# Editing a nanobody against the phage Mu tail tube protein

A tryptophan on a strand of the tail tube protein of Escherichia phage Mu was the landmark of this site, a hydrophobic patch flanked by acidic and basic residues.

Target sequence: AGNQRQGVAFIRVNGMELESMEGASFTPSGITREEVTGSRVYGWKGKPRAAKVECKIPGGGPIGLDEIIDWENITVEFQADTGETWMLANAWQADEPKNDGGEISLVLMAKQSKRIA

Starting nanobody: DVQLVESGGGLVQPGGSLRLSCAASGFAIDFLAMGWFRQAPGKEREFIGAINYDGSRTYYAVSEKGRFTISRDNSKNTLYLQMNSLRPEDTAVYYCAARFGSRDLDLEEKYQYWGQGTLVTVSS

In silico complex, binder last:
Amino acid sequence: AGNQRQGVAFIRVNGMELESMEGASFTPSGITREEVTGSRVYGWKGKPRAAKVECKIPGGGPIGLDEIIDWENITVEFQADTGETWMLANAWQADEPKNDGGEISLVLMAKQSKRIA
Amino acid sequence: DVQLVESGGGLVQPGGSLRLSCAASGFAIDFLAMGWFRQAPGKEREFIGAINYDGSRTYYAVSEKGRFTISRDNSKNTLYLQMNSLRPEDTAVYYCAARFGSRDLDLEEKYQYWGQGTLVTVSS
Repeated sequence: AGNQRQGVAFIRVNGMELESMEGASFTPSGITREEVTGSRVYGWKGKPRAAKVECKIPGGGPIGLDEIIDWENITVEFQADTGETWMLANAWQADEPKNDGGEISLVLMAKQSKRIA
Repeated sequence: DVQLVESGGGLVQPGGSLRLSCAASGFAIDFLAMGWFRQAPGKEREFIGAINYDGSRTYYAVSEKGRFTISRDNSKNTLYLQMNSLRPEDTAVYYCAARFGSRDLDLEEKYQYWGQGTLVTVSS
């Protein structure tokens, strides 16, 4: 019905469902692989990386730019179209939000993500 | 946690240029906004500029606009400060810092991680 979306993902911030306009993306927390200088034979050295949820929401909705820039220590729930549900505890909006052509881009990050379903 | 180490400081003549580096370790920094601050002898620490998590936006103190350029290379986990047209009043200890979020990037109390500083001396 009217809820079918590209990517078919659902995002909640502190329990409030966002109206994502386009397919959202999710990068779970983990280890970023990088080549160790002068140590190629030993394989890759990794660094921990943060989790990230990227999405767009309609401008003019119930959530304003001034509210979004203040998003710190929020709980983000990401429900993937593949069935997994992930939680980002203590998340934050990582970039200055803009209303660009009727869309607001969100970059929500947390040090760790956890699969909860 | 993130650890930050500045390098590249030293003695430079007025009118010269210098590039500072801030190497990060312990965590990939591509989720942090980062900033440069400096503290001249006998003065309070002052904001120079900041850069958002992916480097797509930079912010500068009005007084430093045009002479300093902030950049980052997240693949090397490193922040940079290019300083041109240096003056004796630029003599200071320069600090890199990192933080969550993007509001009030000029407020030093919002930064959670700090380097130990690198001394830049601009003198004949």

All structures and binding outcomes here were computed, and none was measured.

In the starting model, binder F31 and F100 lay against that tryptophan, target W92. The binder's CDR1 loop met target P48, R49 and A50, CDR2 faced the acidic D95 and E96, and CDR3 reached I69 and D70 on a helix. This design was the first template, the running best against which a candidate was compared.

## A28N

In CDR1, A28 touched target R49 and shared a backbone hydrogen bond with P48. Under A28N, interaction was predicted to be disfavoured, and the template stayed. The candidate could not be placed reliably on the target, leaving no contacts to explain the result.

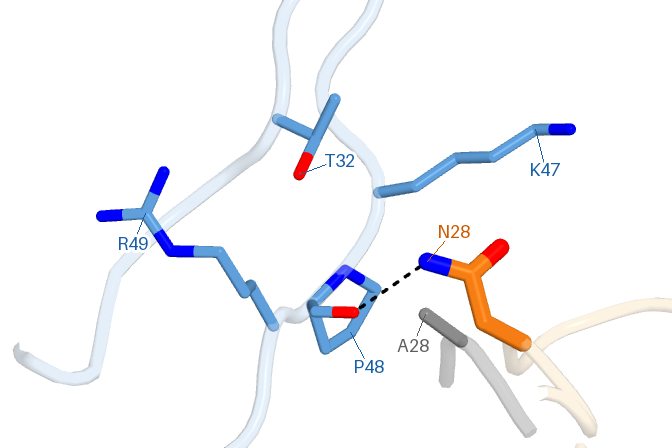
A28N beside target T32, K47, P48 and R49, with the old side chain gray, the new one orange and target residues blue. These views use one predicted model apiece and draw its polar contacts as dashes; some don't hold up in repeat predictions, and the text doesn't count them.

## S102L

In CDR3, S102 hydrogen-bonded to the backbone of target D95. The S102L form was predicted to perform on a par with the template and was not kept. Leucine gave up the bond but touched D95 and E96, perhaps an even trade.

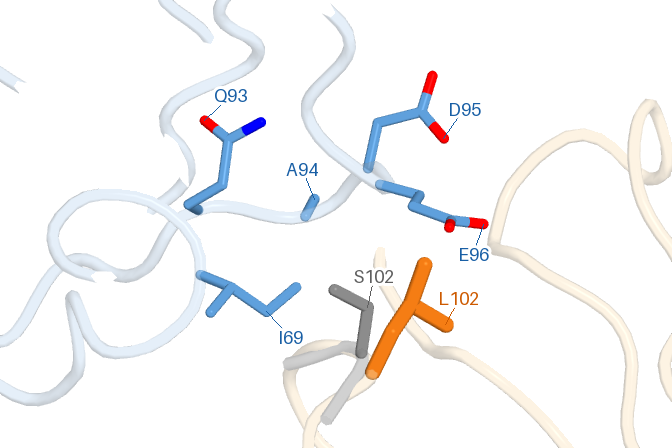
S102L near target Q93, A94, D95 and E96.

## F100E+S102A+L107K

Within CDR3, F100 touched target W92 and K111, S102 bonded to D95, and L107 had no lasting contact. The variant was predicted to bind better and became the template. E100 retained W92, A102 rested against D95, and K107 found no steady partner. Binder K110 also gained a salt bridge to target E72, but no single edit could be credited.

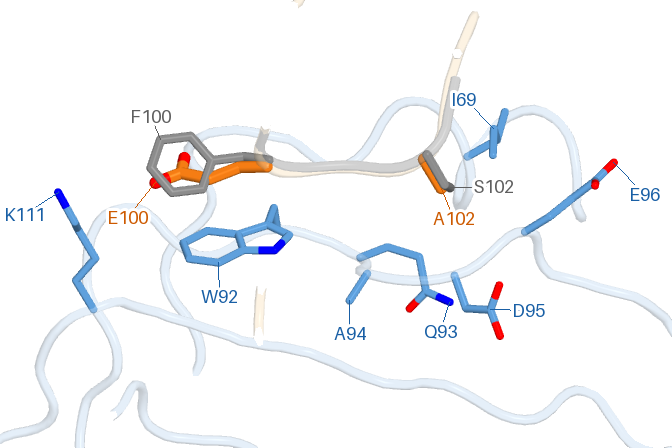
S102A and F100E with target W92, D95 and K111.

## E100F

This edit restored phenylalanine where E100 touched target W92. Predicted interaction was essentially unaffected, so E100 stayed. The ring regained target K111, while the bridge to E72 disappeared. Glutamate alone therefore seemed unlikely to explain the preceding gain.

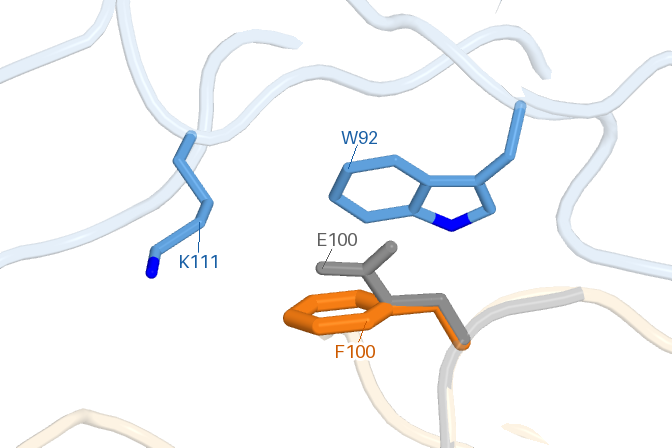
E100F beside target W92 and K111.

## F27W+A28N

In CDR1, F27 lay against target P48, R49 and A50, while A28 touched K47 and R49 and bonded to the P48 backbone. This form performed better than the template in prediction and replaced it. W27 spanned target P48 and K111, and N28 added hydrogen bonds to T32 and the backbones of K47 and P48. Since A28N alone had hurt an earlier template, the larger ring may have positioned the loop so that asparagine's amide could find partners.

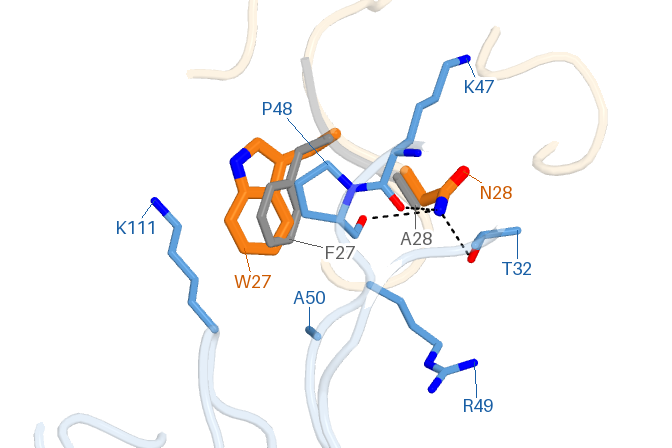
F27W and A28N among target T32, K47, P48 and K111.

## W27F+E100F

Phenylalanine replaced both W27, which touched target P48 and K111, and E100, which touched W92. The variant was predicted to bind far worse and was dropped. F100 met W92 and K111, but F27 only grazed P48, and binder N28 lost two bonds to the target backbone. Because E100F had been neutral earlier, losing tryptophan was the likelier cause.

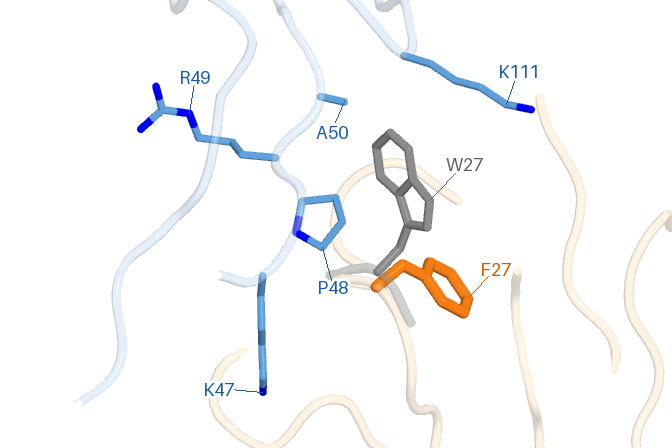
W27F near target K47, P48 and K111.

## W27Y+N28M+Y113E

W27 touched target P48 and K111, N28 bonded to T32, K47 and P48, and Y113 in CDR3 hydrogen-bonded to K111. Under these edits, modelled interaction was disfavoured, and the template stood. Y27 kept only P48, M28 touched K47 and kept only its main-chain bond to P48, and E113 had no stable contact. Lost hydrogen bonds plausibly outweighed a new salt bridge from binder E100 to target K111, though the edits could not be separated.

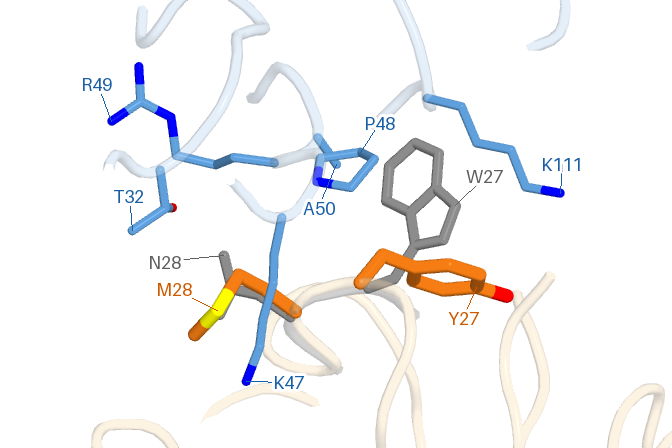
N28M and W27Y with target T32, K47, P48 and K111.

## E100K

This edit reversed the charge of E100, which rested against target W92. The E100K form was predicted to perform slightly better and became the template. Lysine also lay against W92, and binder N52 gained packing with target D95. Lysine's long chain and positive charge can suit an aromatic ring, but the contacts did not establish why it helped.

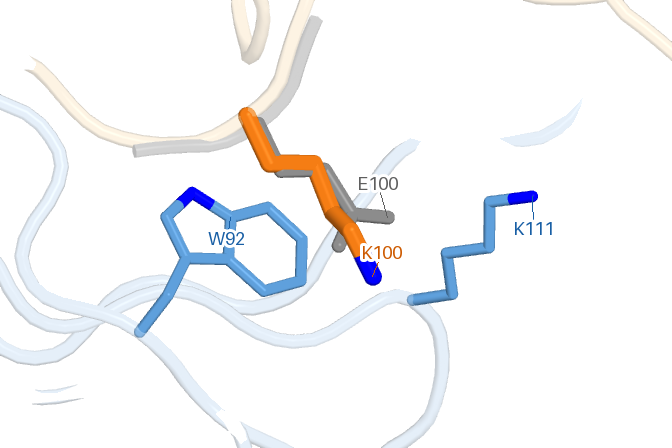
E100K beside target W92 and K111.

## R57E+Y59K+K100W

In CDR2, R57 formed a salt bridge with target E96 and lay near K98, and Y59 hydrogen-bonded to E96. Binder K100 touched target W92. The variant was predicted to bind far worse and was discarded. No dependable arrangement of the complex emerged. Placing an acid opposite E96 may have caused repulsion, but either other edit could have contributed.

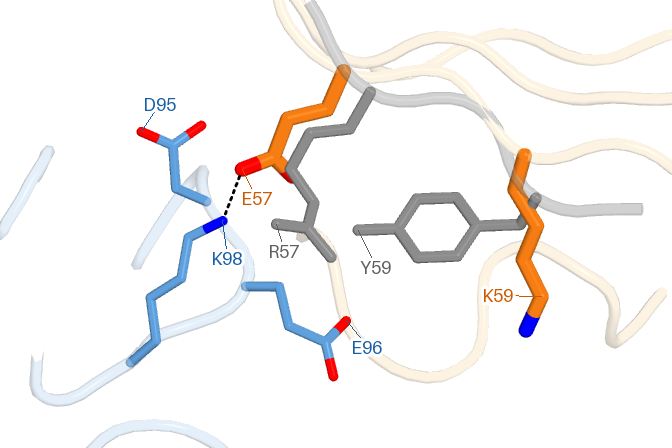
R57E and Y59K near target D95, E96 and K98.

## W27Q+Y59N

In this template, W27 touched target P48, R49 and K111, and Y59 bonded to E96. With both rings replaced by amides, predicted interaction was strongly disfavoured, and neither edit was kept. Q27 reached only P48, N59 had no steady partner, and binder R57 lost its bridge to E96. The smaller side chains probably loosened both loops, in unknown proportions.

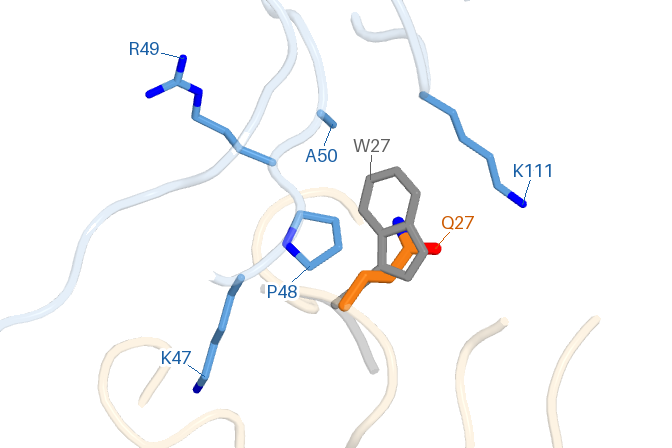
W27Q with target P48, R49 and K111.

## G101M

In CDR3, G101 only brushed target W92, Q93 and A94. The G101M form performed far worse in prediction and was set aside. Methionine reached target E72, but binder Y59 lost its bond to E96, and binder N52 and A102 lost packing against D95. Glycine may have allowed a close approach or loop shape that a long side chain could not.

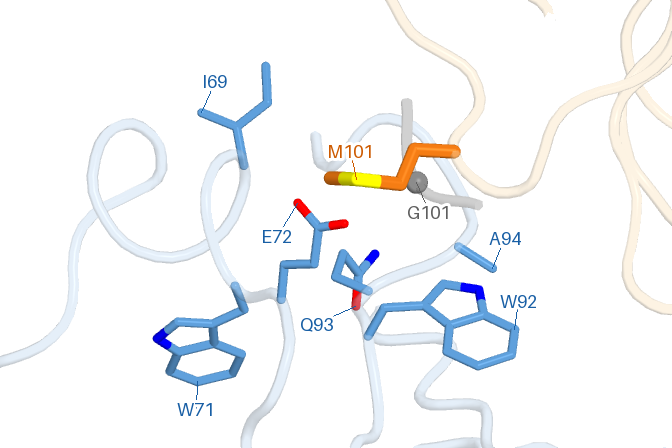
G101M among target E72, W92, Q93 and A94.

## F31I

In CDR1, F31 lay against target A50, W92 and K111. The F31I variant was predicted to bind worse, so phenylalanine stayed. Isoleucine touched A50, W92 and M109, and its backbone bonded to W92, yet binder N28 lost three hydrogen bonds. The flat ring apparently supported the neighbouring loop better than the branched side chain did.

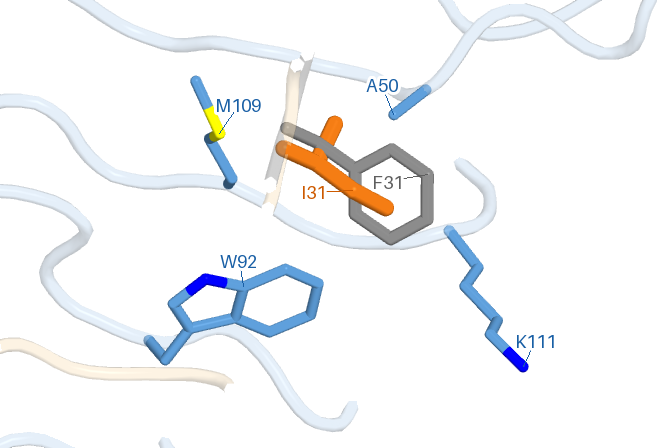
F31I beside target A50, W92, M109 and K111.

## W27Y

This edit changed only W27, the ring against target P48, R49 and K111. Under W27Y, interaction was predicted to be disfavoured, and tryptophan stayed. Tyrosine kept all three partners and added a bond to the K111 backbone, but binder N28 lost its side-chain bonds to T32, K47 and P48. Tryptophan's value again seemed to lie partly in positioning its neighbour.

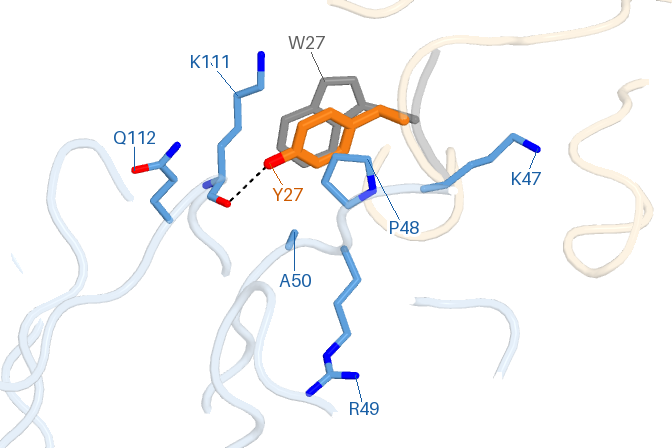
W27Y near target P48, R49 and K111.

## W27F+N28D+D104G

W27 touched target P48, R49 and K111, N28 bonded to T32, K47 and P48, and D104 in CDR3 had no regular partner. This form was predicted to perform worse than the template, which was retained. F27 met A50 instead of K111, D28 formed a salt bridge with K47, and G104 remained unengaged. The bridge may not have repaid the lost amide bonds, although no edit was isolated.

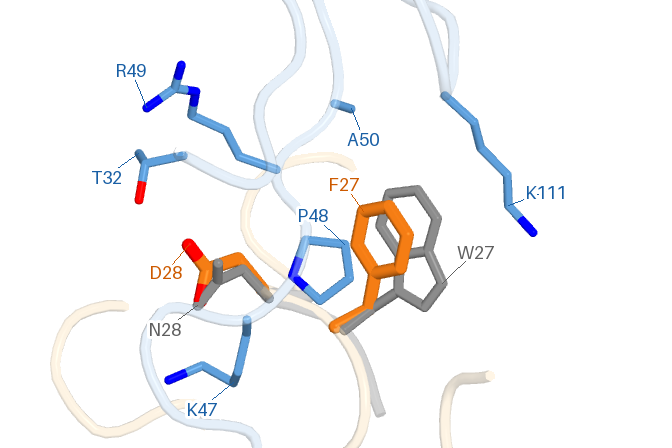
W27F and N28D with target T32, K47, P48, A50 and K111.

## The final design and what the target favoured

The best design was the template reached with E100K, carrying F27W+A28N+F100K+S102A+L107K relative to the start. It was predicted to bind far better than the starting nanobody, with moderate confidence in the modelled interface.

Final sequence: DVQLVESGGGLVQPGGSLRLSCAASGWNIDFLAMGWFRQAPGKEREFIGAINYDGSRTYYAVSEKGRFTISRDNSKNTLYLQMNSLRPEDTAVYYCAARKGARDLDKEEKYQYWGQGTLVTVSS

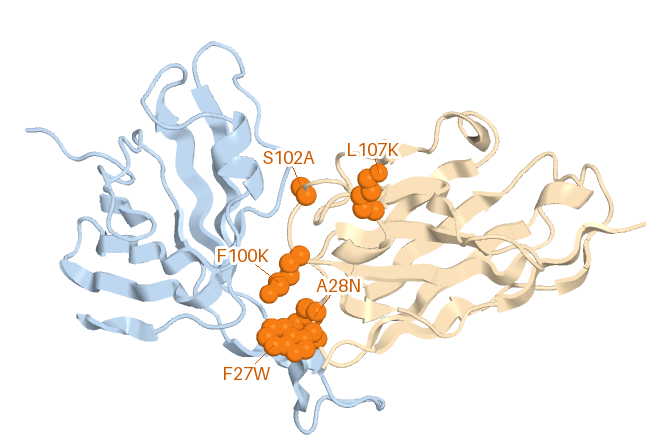
The final complex, with the target pale blue, the binder pale orange and side chains differing from the start as orange spheres.

The predictions favoured a CDR1 that worked as a unit: tryptophan at 27 across target P48, R49 and K111, asparagine at 28 bonding to T32 and the K47 and P48 backbones, and phenylalanine at 31 against W92. In CDR3, they favoured glycine at 101, while position 100 accepted phenylalanine, glutamate or lysine against W92, with a slight preference for lysine.

Binder R57 and Y59 supplied a positive charge and a hydroxyl to target E96, and binder Y113 bonded to K111, though none was edited alone. Other modelled contacts went untested: binder N52 with D95, Y53 with hydrophobic V107 and M109, and salt bridges from binder R103 to D70 and binder D1 to K111.

The predictions argued against shrinking W27, introducing N28 without it, replacing the ring at 31 with isoleucine, adding bulk at 101 and, less certainly, removing the partners of target E96. A new contact was generally a poor trade when it cost the hydrogen bonds already in place.